Engineer: The target is a peptidoglycan binding-like domain-containing protein from Hyphomicrobiaceae, possibly just one domain of it: MPCRPGSGPVEVCDGPPIRSNLRRGDNNDQVKTLQCTLKTYYGADLEVDGDFGRGTQAAVRAFQKKNGLSADGVVGNKTLEALL

The starting antibody Fv is: VH: QVQLQQSDAELVKPGASVKISCKASGYTYNSFIIHWVKQKPEQGLEWIGYIVSLNDYTKYNEKFKGKATLTADKSSSTAYMQLNSLTSEDSAVYFCKMALLRYWGQGTTLTVSS VL: DIVMTQSQKFMSTSLGNRVSVTCKASQNIDGFVAWFQQKPGQSPKTLIYSASNRISGVPDRFTGSGSGTDFTLTINNVQSEDLAEYFCQQYKSKPLTFGGGTKLEIK

Co-folded model of the target and the binder:
């Protein structure tokens, strides 16, 4: 709970490292790490729920546009490189 | 484009404290994460910890708890590392880096000498 | 802590040769390894992440390979500007840990 100071230990975005090829339809802990990274470091308005849905896809596309990448909503190698 | 500028080299006496700064520029997001790394020729590279500017969350390598204190100033996009109770073992080059793998500062050389 | 071991502290080679820098993790790190180049007097520069993915702008003569615990950075067609120290780093878990480094010399 990074939004509530003093709510106990919060290790922001400390889940498994993001792998390439995350996309709409994926549901796993790497998606949680992706969502947390986009939210915490890149300002996306996301829930960190591990479900790569429409909101996560839109956030990835916005990140891609801001970084001069093809905005396909898929976390491929170039997108992952920009995130890391 | 993103640039990390660290404070100048320090020459200090044992027992003193020092505060090293790392200023980010060219960064347009509302939060940043800064990792700190120690480099000694004979001991290589050691990860000290990180700080998240959004909420001041820190995580430390256990080896550096009590030695290093990480802080950040969001308004100036600057992270700080304070090193306490300095000994000759603290003489090293200290790097800040943004994110896990990417942008590195130029390094700050700390020499602890009597 | 995950220990990263680079057993070769020094390597010497000639221009145009192929060299391989090895790195062994004390436990499975699922390919979450990065390779860094540090030229004398400079900050480290990332070459490879995820064991084999080259950072944009890194020459393709640098390749990374391996999985599990055993990882290799291979430099093909060694150039004079490759004179540097090379480090592996795991990022599967905290604390983040580095190999001890391998200094490449060109004779």
């Amino acid at each position: 709970m990074p939004c509530r100071p003093g709510s106990g230990p919060v290790e922001v975005c400390d889940g498994p490292p993001i792998r390439s090829n995350l996309r709409r339809g994926d549901n796993n802990d790497q998606v949680k790490t992706l969502q947390c990274t986009l939210k915490t470091y890149y300002g996306a308005d996301l829930e960190v729920d591990g479900d790569f849905g429409r909101g996560t896809q839109a956030a990835v596309r916005a990140f891609q546009k801001k970084n001069g990448l093809s905005a396909d909503g898929v976390v491929g190698n170039k997108t992952l490189e920009a995130l890391l | 484009q993103v640039q990390l500028q660290q404070s100048d080299a320090e020459l200090v006496k044992p027992g003193a404290s020092v505060k090293i700064s790392c200023k980010a520029s060219g960064y347009t997001y509302n939060s940043f994460i800064i990792h700190w790394v120690k480099q000694k020729p004979e001991q290589g590279l050691e990860w000290i910890g990180y700080i998240v500017s959004l909420n001041d969350y820190t995580k430390y390598n256990e080896k550096f708890k009590g030695k290093a204190t990480l802080t950040a100033d969001k308004s100036s996009s600057t992270a700080y590392m304070q090193l306490n109770s300095l000994t000759s073992e603290d003489s090293a080059v200290y790097f800040c880096k943004m994110a896990l793998l990417r942008y590195w500062g130029q390094g700050t050389t700390l020499t602890v000498s009597s | 802590d995950i220990v990263m071991t680079q057993s070769q502290k020094f390597m010497s080679t000639s221009l145009g040769n192929r060299v391989s820098v090895t790195c062994k993790a004390s436990q499975n790190i699922d390919g979450f390894v990065a390779w860094f180049q540090q030229k004398p007097g400079q900050s480290p520069k990332t070459l490879i992440y995820s064991a084999s993915n080259r950072i944009s702008g890194v020459p393709d003569r640098f390749t990374g390979s391996g999985s599990g615990t055993d990882f290799t950075l291979t430099i093909n067609n060694v150039q004079s500007e490759d004179l540097a120290e090379y480090f592996c780093q795991q990022y599967k878990s905290k604390p983040l840990t580095f190999g001890g480094g391998t200094k490449l010399e060109i004779k």

Where does it sit?

Analyst: Numbering runs sequentially along each chain; binder residues carry VH or VL, and unlabelled ones are the target's. VH lies against Glu11, Asp14, Thr40 to Tyr42, Lys66 and Asn67. VL covers loop residues Pro17 and Arg19, and both chains meet the stretch from Asn77 to the terminal Leu84. All structures and outcomes here are computed from predicted interfaces, not measured.

Engineer: Does the VL Y91W variant retain less affinity than the starting design?

Analyst: No, it is predicted to retain about the same. Tryptophan keeps tyrosine's packing on Pro17 and also reaches Leu84, but the larger ring brings no clear benefit. Tyrosine stays.

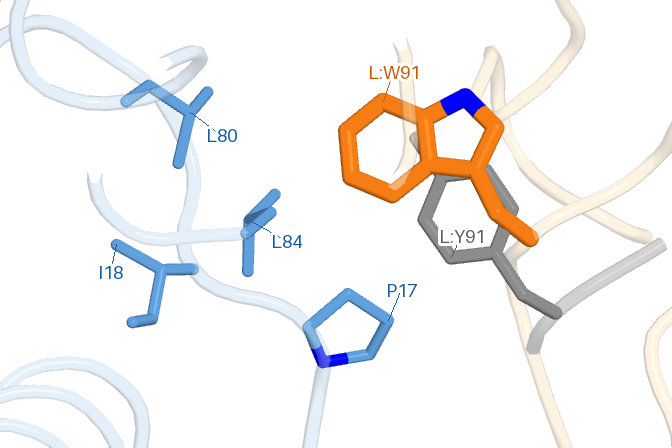
VL Y91W near Pro17 and Leu84, with the old side chain gray, the new one orange and target residues blue. Here and below, any dashes link polar atoms that lie close in one sampled model; the discussion ignores those that don't recur across predictions.

Engineer: Is VH Y27W with VL F32L an improvement?

Analyst: No, it's a predicted step backward. VH Trp27 trades a hydrogen bond to the Tyr41 backbone for packing on Tyr42. VL Leu32 keeps Pro17 but loses phenylalanine's contact with Arg19. Either could be responsible, and neither is kept.

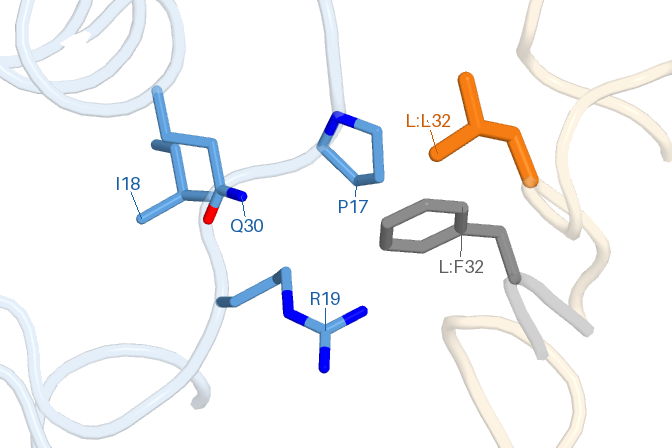
VL F32L beside Pro17 and Arg19.

Engineer: With VH Y27N and VH L54M, does the binder become less sticky?

Analyst: No, it is modelled as about equally sticky. VH Asn27 makes no lasting contact, so the bond to Tyr41 may be dispensable. VH Met54, like leucine, only grazes the target around Thr40. The starting design remains the running best.

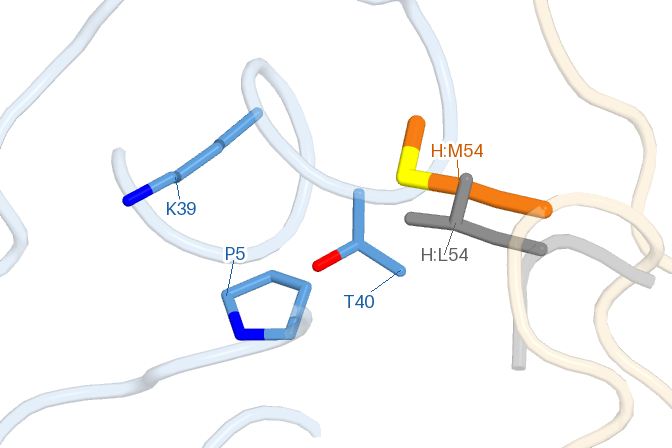
VH L54M near Lys39 and Thr40.

Engineer: Any binding penalty from VH A99K?

Analyst: None; it's a predicted bonus. Alanine hardly reaches Leu84, whereas lysine packs on Leu84 and Tyr42 and hydrogen-bonds to the Ala82 backbone, which VH Arg102 releases. A long hydrocarbon stem with a charged tip seems to suit this spot. This becomes the running best.

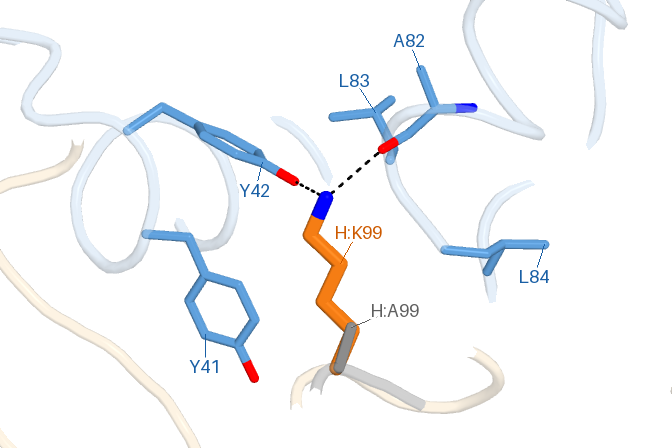
VH A99K among Tyr42, Ala82 and Leu84.

Engineer: Is VH F32I something I'd regret ordering, binding-wise?

Analyst: Not really; predicted binding is essentially unchanged. Neither side chain stays in contact with the target, which probably explains the indifference. Phenylalanine is retained.

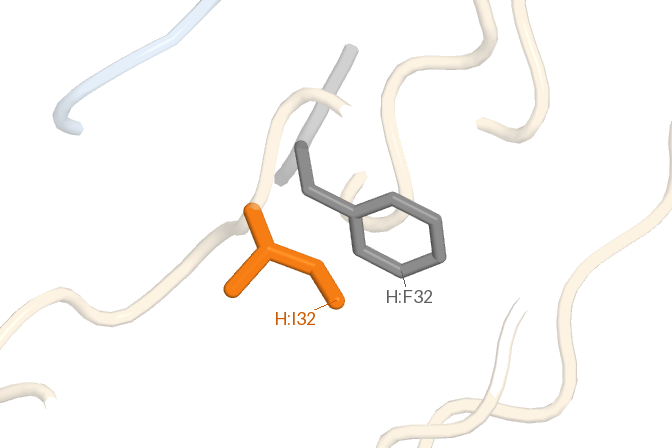
VH F32I, with no target residue close enough to draw.

Engineer: Does the VH K99G variant still hold onto the target as well?

Analyst: No, it is expected to hold on less well. Glycine gives up the Tyr42 packing and the Ala82 bond, and only brushes Leu84. As with alanine, lack of reach is the likely problem, so lysine stays.

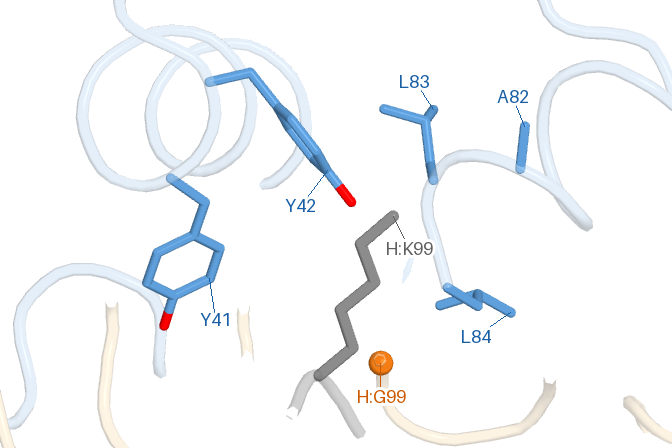
VH K99G near Tyr42, Ala82 and Leu84.

Engineer: Does VL F32V retain less affinity than the running best?

Analyst: Yes, it is predicted to retain less. Valine touches Pro17 but misses Arg19, as leucine does, and VL Tyr91 slips off Pro17. This lone mutation suggests that a broad aromatic face is needed to span the proline and arginine. It is dropped.

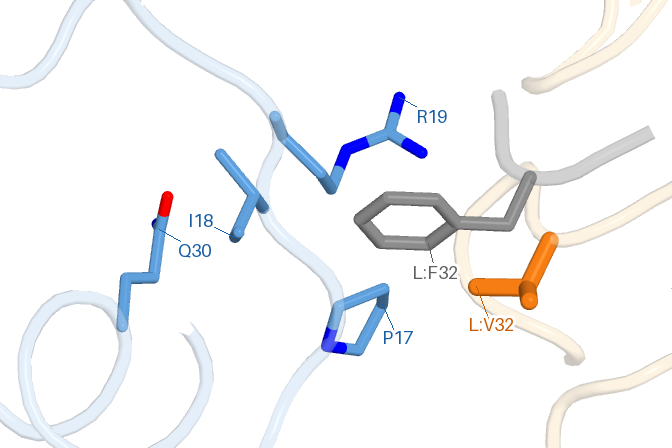
VL F32V beside Pro17 and Arg19.

Engineer: Is VH Y29N an improvement over the running best?

Analyst: No, it's computed to be on par. In the current running best, VH Tyr29 packs only on Tyr42, and asparagine does likewise. Meanwhile, VH Thr28 gains a hydrogen bond to Asn67. Tyrosine stays.

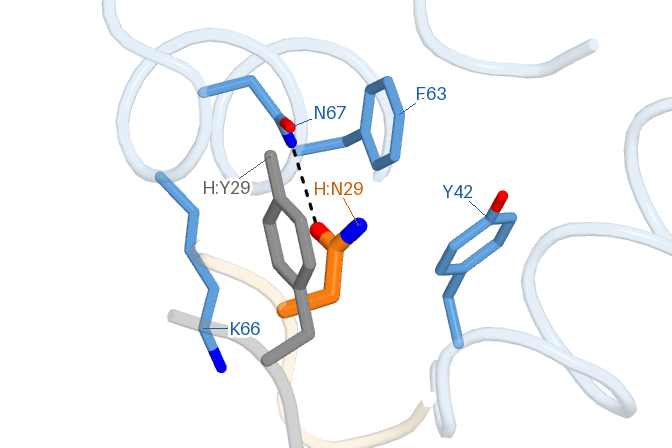
VH Y29N near Tyr42 and Asn67, with the old binder laid onto the new pose.

Engineer: With VH D56G and VL K92L, does the binder become less sticky?

Analyst: No, it becomes far stickier in the prediction. The mutated residues' own contacts don't explain this: VH position 56 has no stable contact either way, and VL position 92 only skims Pro17. Elsewhere, VH Tyr57 gains packing on Glu11, and VL Ser56 a hydrogen bond to Lys78. Removing an acid near Glu11 or freeing the loop might help, but neither mutation can be credited alone. Both enter the running best.

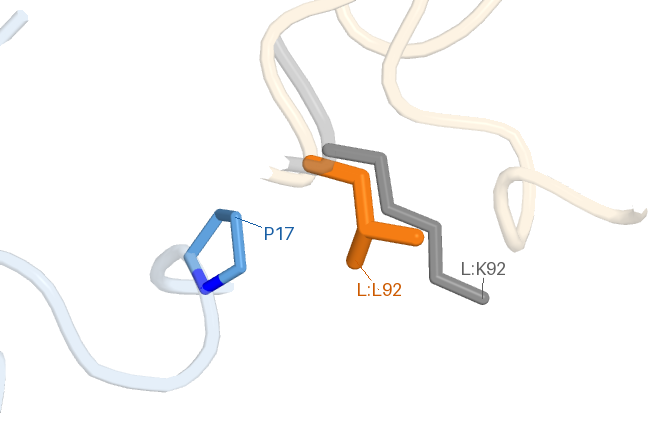
VL K92L next to Pro17.

Engineer: Any binding penalty from VH Y29F?

Analyst: Yes, a large predicted penalty. In this running best, VH Tyr29 packs on Tyr42, Phe63 and Lys66 and hydrogen-bonds to Asn67. Phenylalanine keeps the packing but has no hydroxyl for that bond, and neighbouring contacts rearrange. A polar link to Asn67 appears important, which could also explain the earlier tolerance of asparagine, where VH Thr28 supplies one. The mutation is discarded.

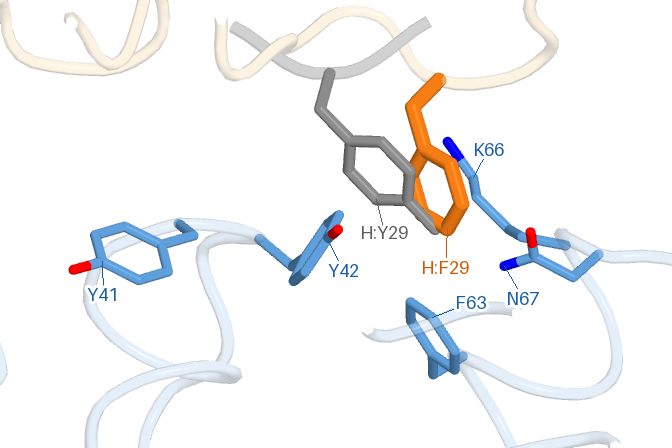
VH Y29F among Tyr42, Phe63, Lys66 and Asn67.

Engineer: Would I regret ordering VH N55F with VL S50F?

Analyst: Probably; predicted binding gets worse. Both original residues scarcely touch the target, while VH Phe55 packs on Pro2 and VL Phe50 on Arg19. However, VH Tyr57 leaves Glu11, and VL Asp30 swaps its backbone hydrogen bond to Arg19 for a salt bridge. The added bulk may disturb existing contacts, though the blame can't be divided. Neither is kept.

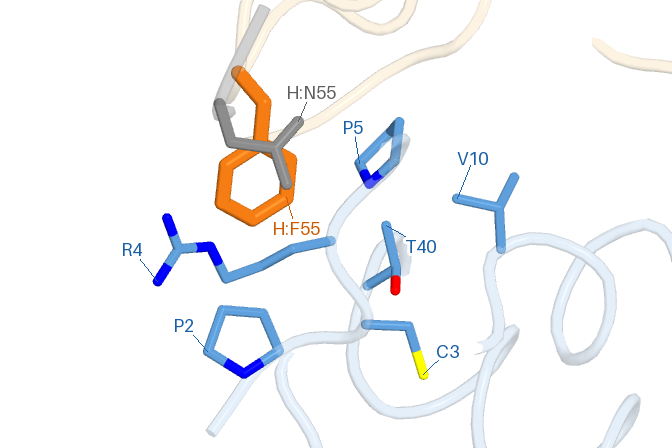
VH N55F near Pro2, Pro5 and Val10.

Engineer: With VH Y57R and VH L101F, does it still hold on as well?

Analyst: No, the modelled hold is weaker. Tyrosine's packing on Val10 and Glu11 gives way to glancing contacts from VH Arg57. VH Phe101 still packs on Leu84 but loses the backbone-to-backbone hydrogen bond there, and VH Arg102 loses its salt bridge to Glu81. Either mutation could cause the drop, and both are set aside.

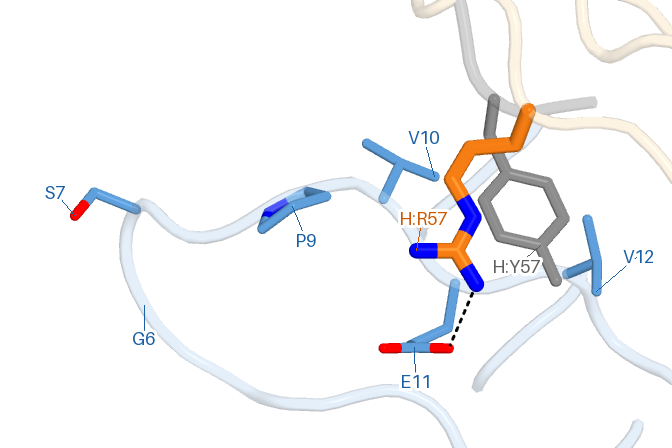
VH Y57R near Pro9, Val10, Glu11 and Val12.

Engineer: Does VH Y29V retain less affinity than the running best?

Analyst: Yes, far less is predicted. Valine loses the packing on Tyr42, Phe63 and Lys66 and merely grazes Asn67, while VH Tyr50 loses its hold on Asp14. Like phenylalanine, valine cannot offer a side-chain hydrogen bond, which fits the same explanation. Tyrosine stays.

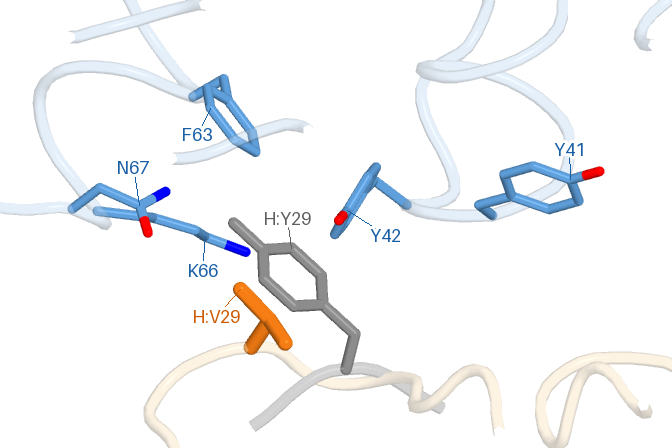
VH Y29V near Tyr42, Phe63, Lys66 and Asn67.

Engineer: Is VH I33R an improvement over the running best?

Analyst: Yes, a predicted improvement. Isoleucine only packs on Tyr41. Arginine preserves that, hydrogen-bonds to Tyr41 and forms a salt bridge with Asp14. Its stem probably replaces the hydrophobic contact while its positive tip complements the acid. It joins the running best.

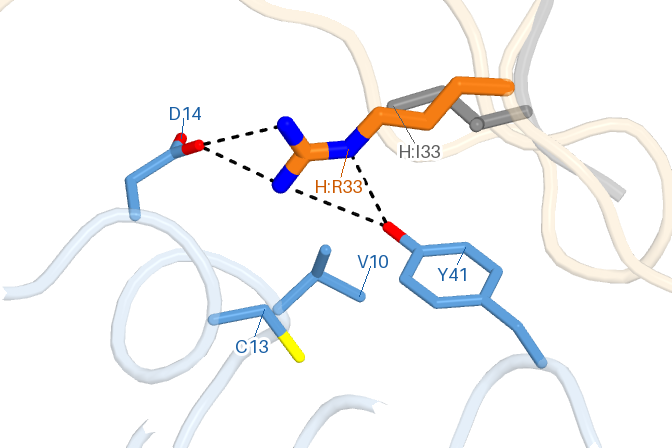
VH I33R beside Asp14 and Tyr41.

Engineer: With VH S31E and VL I55L, does the binder become less sticky?

Analyst: Yes, it is expected to be less sticky. VH Glu31 packs on Tyr41 but forfeits serine's hydrogen bond to the Thr40 backbone, and VH Thr28 comes off Lys66. VL Leu55 packs on Glu81 just as isoleucine does. The lost bond is a plausible cause, but the pair prevents a firm assignment. Neither is kept.

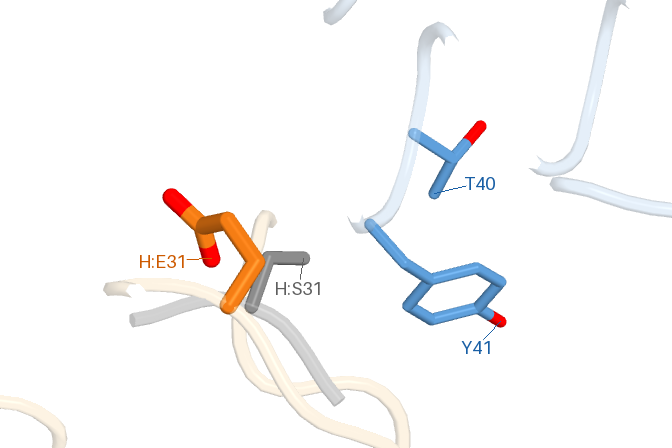
VH S31E beside Thr40 and Tyr41.

Engineer: Which design is best overall?

Analyst: The one carrying VH I33R, VH D56G, VH A99K and VL K92L, predicted to bind far better than the start, with a confidently modelled interface: VH: QVQLQQSDAELVKPGASVKISCKASGYTYNSFRIHWVKQKPEQGLEWIGYIVSLNGYTKYNEKFKGKATLTADKSSSTAYMQLNSLTSEDSAVYFCKMKLLRYWGQGTTLTVSS VL: DIVMTQSQKFMSTSLGNRVSVTCKASQNIDGFVAWFQQKPGQSPKTLIYSASNRISGVPDRFTGSGSGTDFTLTINNVQSEDLAEYFCQQYLSKPLTFGGGTKLEIK

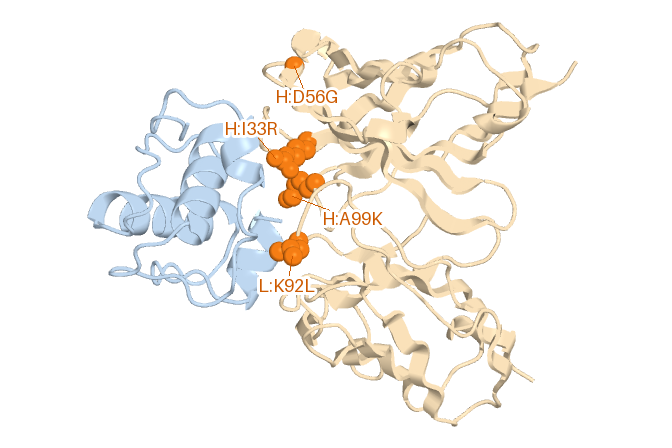
The final complex, with the target pale blue, the binder pale orange and side chains that differ from the start as orange spheres.

Engineer: What does this target want from a binder?

Analyst: The predictions favor long, positively charged side chains at VH 33, reaching Asp14 and Tyr41, and VH 99, reaching Tyr42, Ala82 and Leu84. They favor tyrosine at VH 29 for packing plus a bond to Asn67, and an aromatic ring at VL 32 across Pro17 and Arg19. VH Gly56 and VL Leu92 are supported as a pair.

Around these, the best model uses VH Leu100 and VH Leu101 against Leu84, VL Tyr49 along the final helix, VH Arg102 and VL Ser56 at Glu81, and VH Tyr50 and VL Lys94 at Asp14.

The predictions argue against tiny residues at VH 99, purely nonpolar ones at VH 29 and smaller aliphatic ones at VL 32. More tentatively, since the evidence comes from pairs, they discourage adding bulky rings at the rim or replacing VH Ser31, VH Tyr57 and VH Leu101.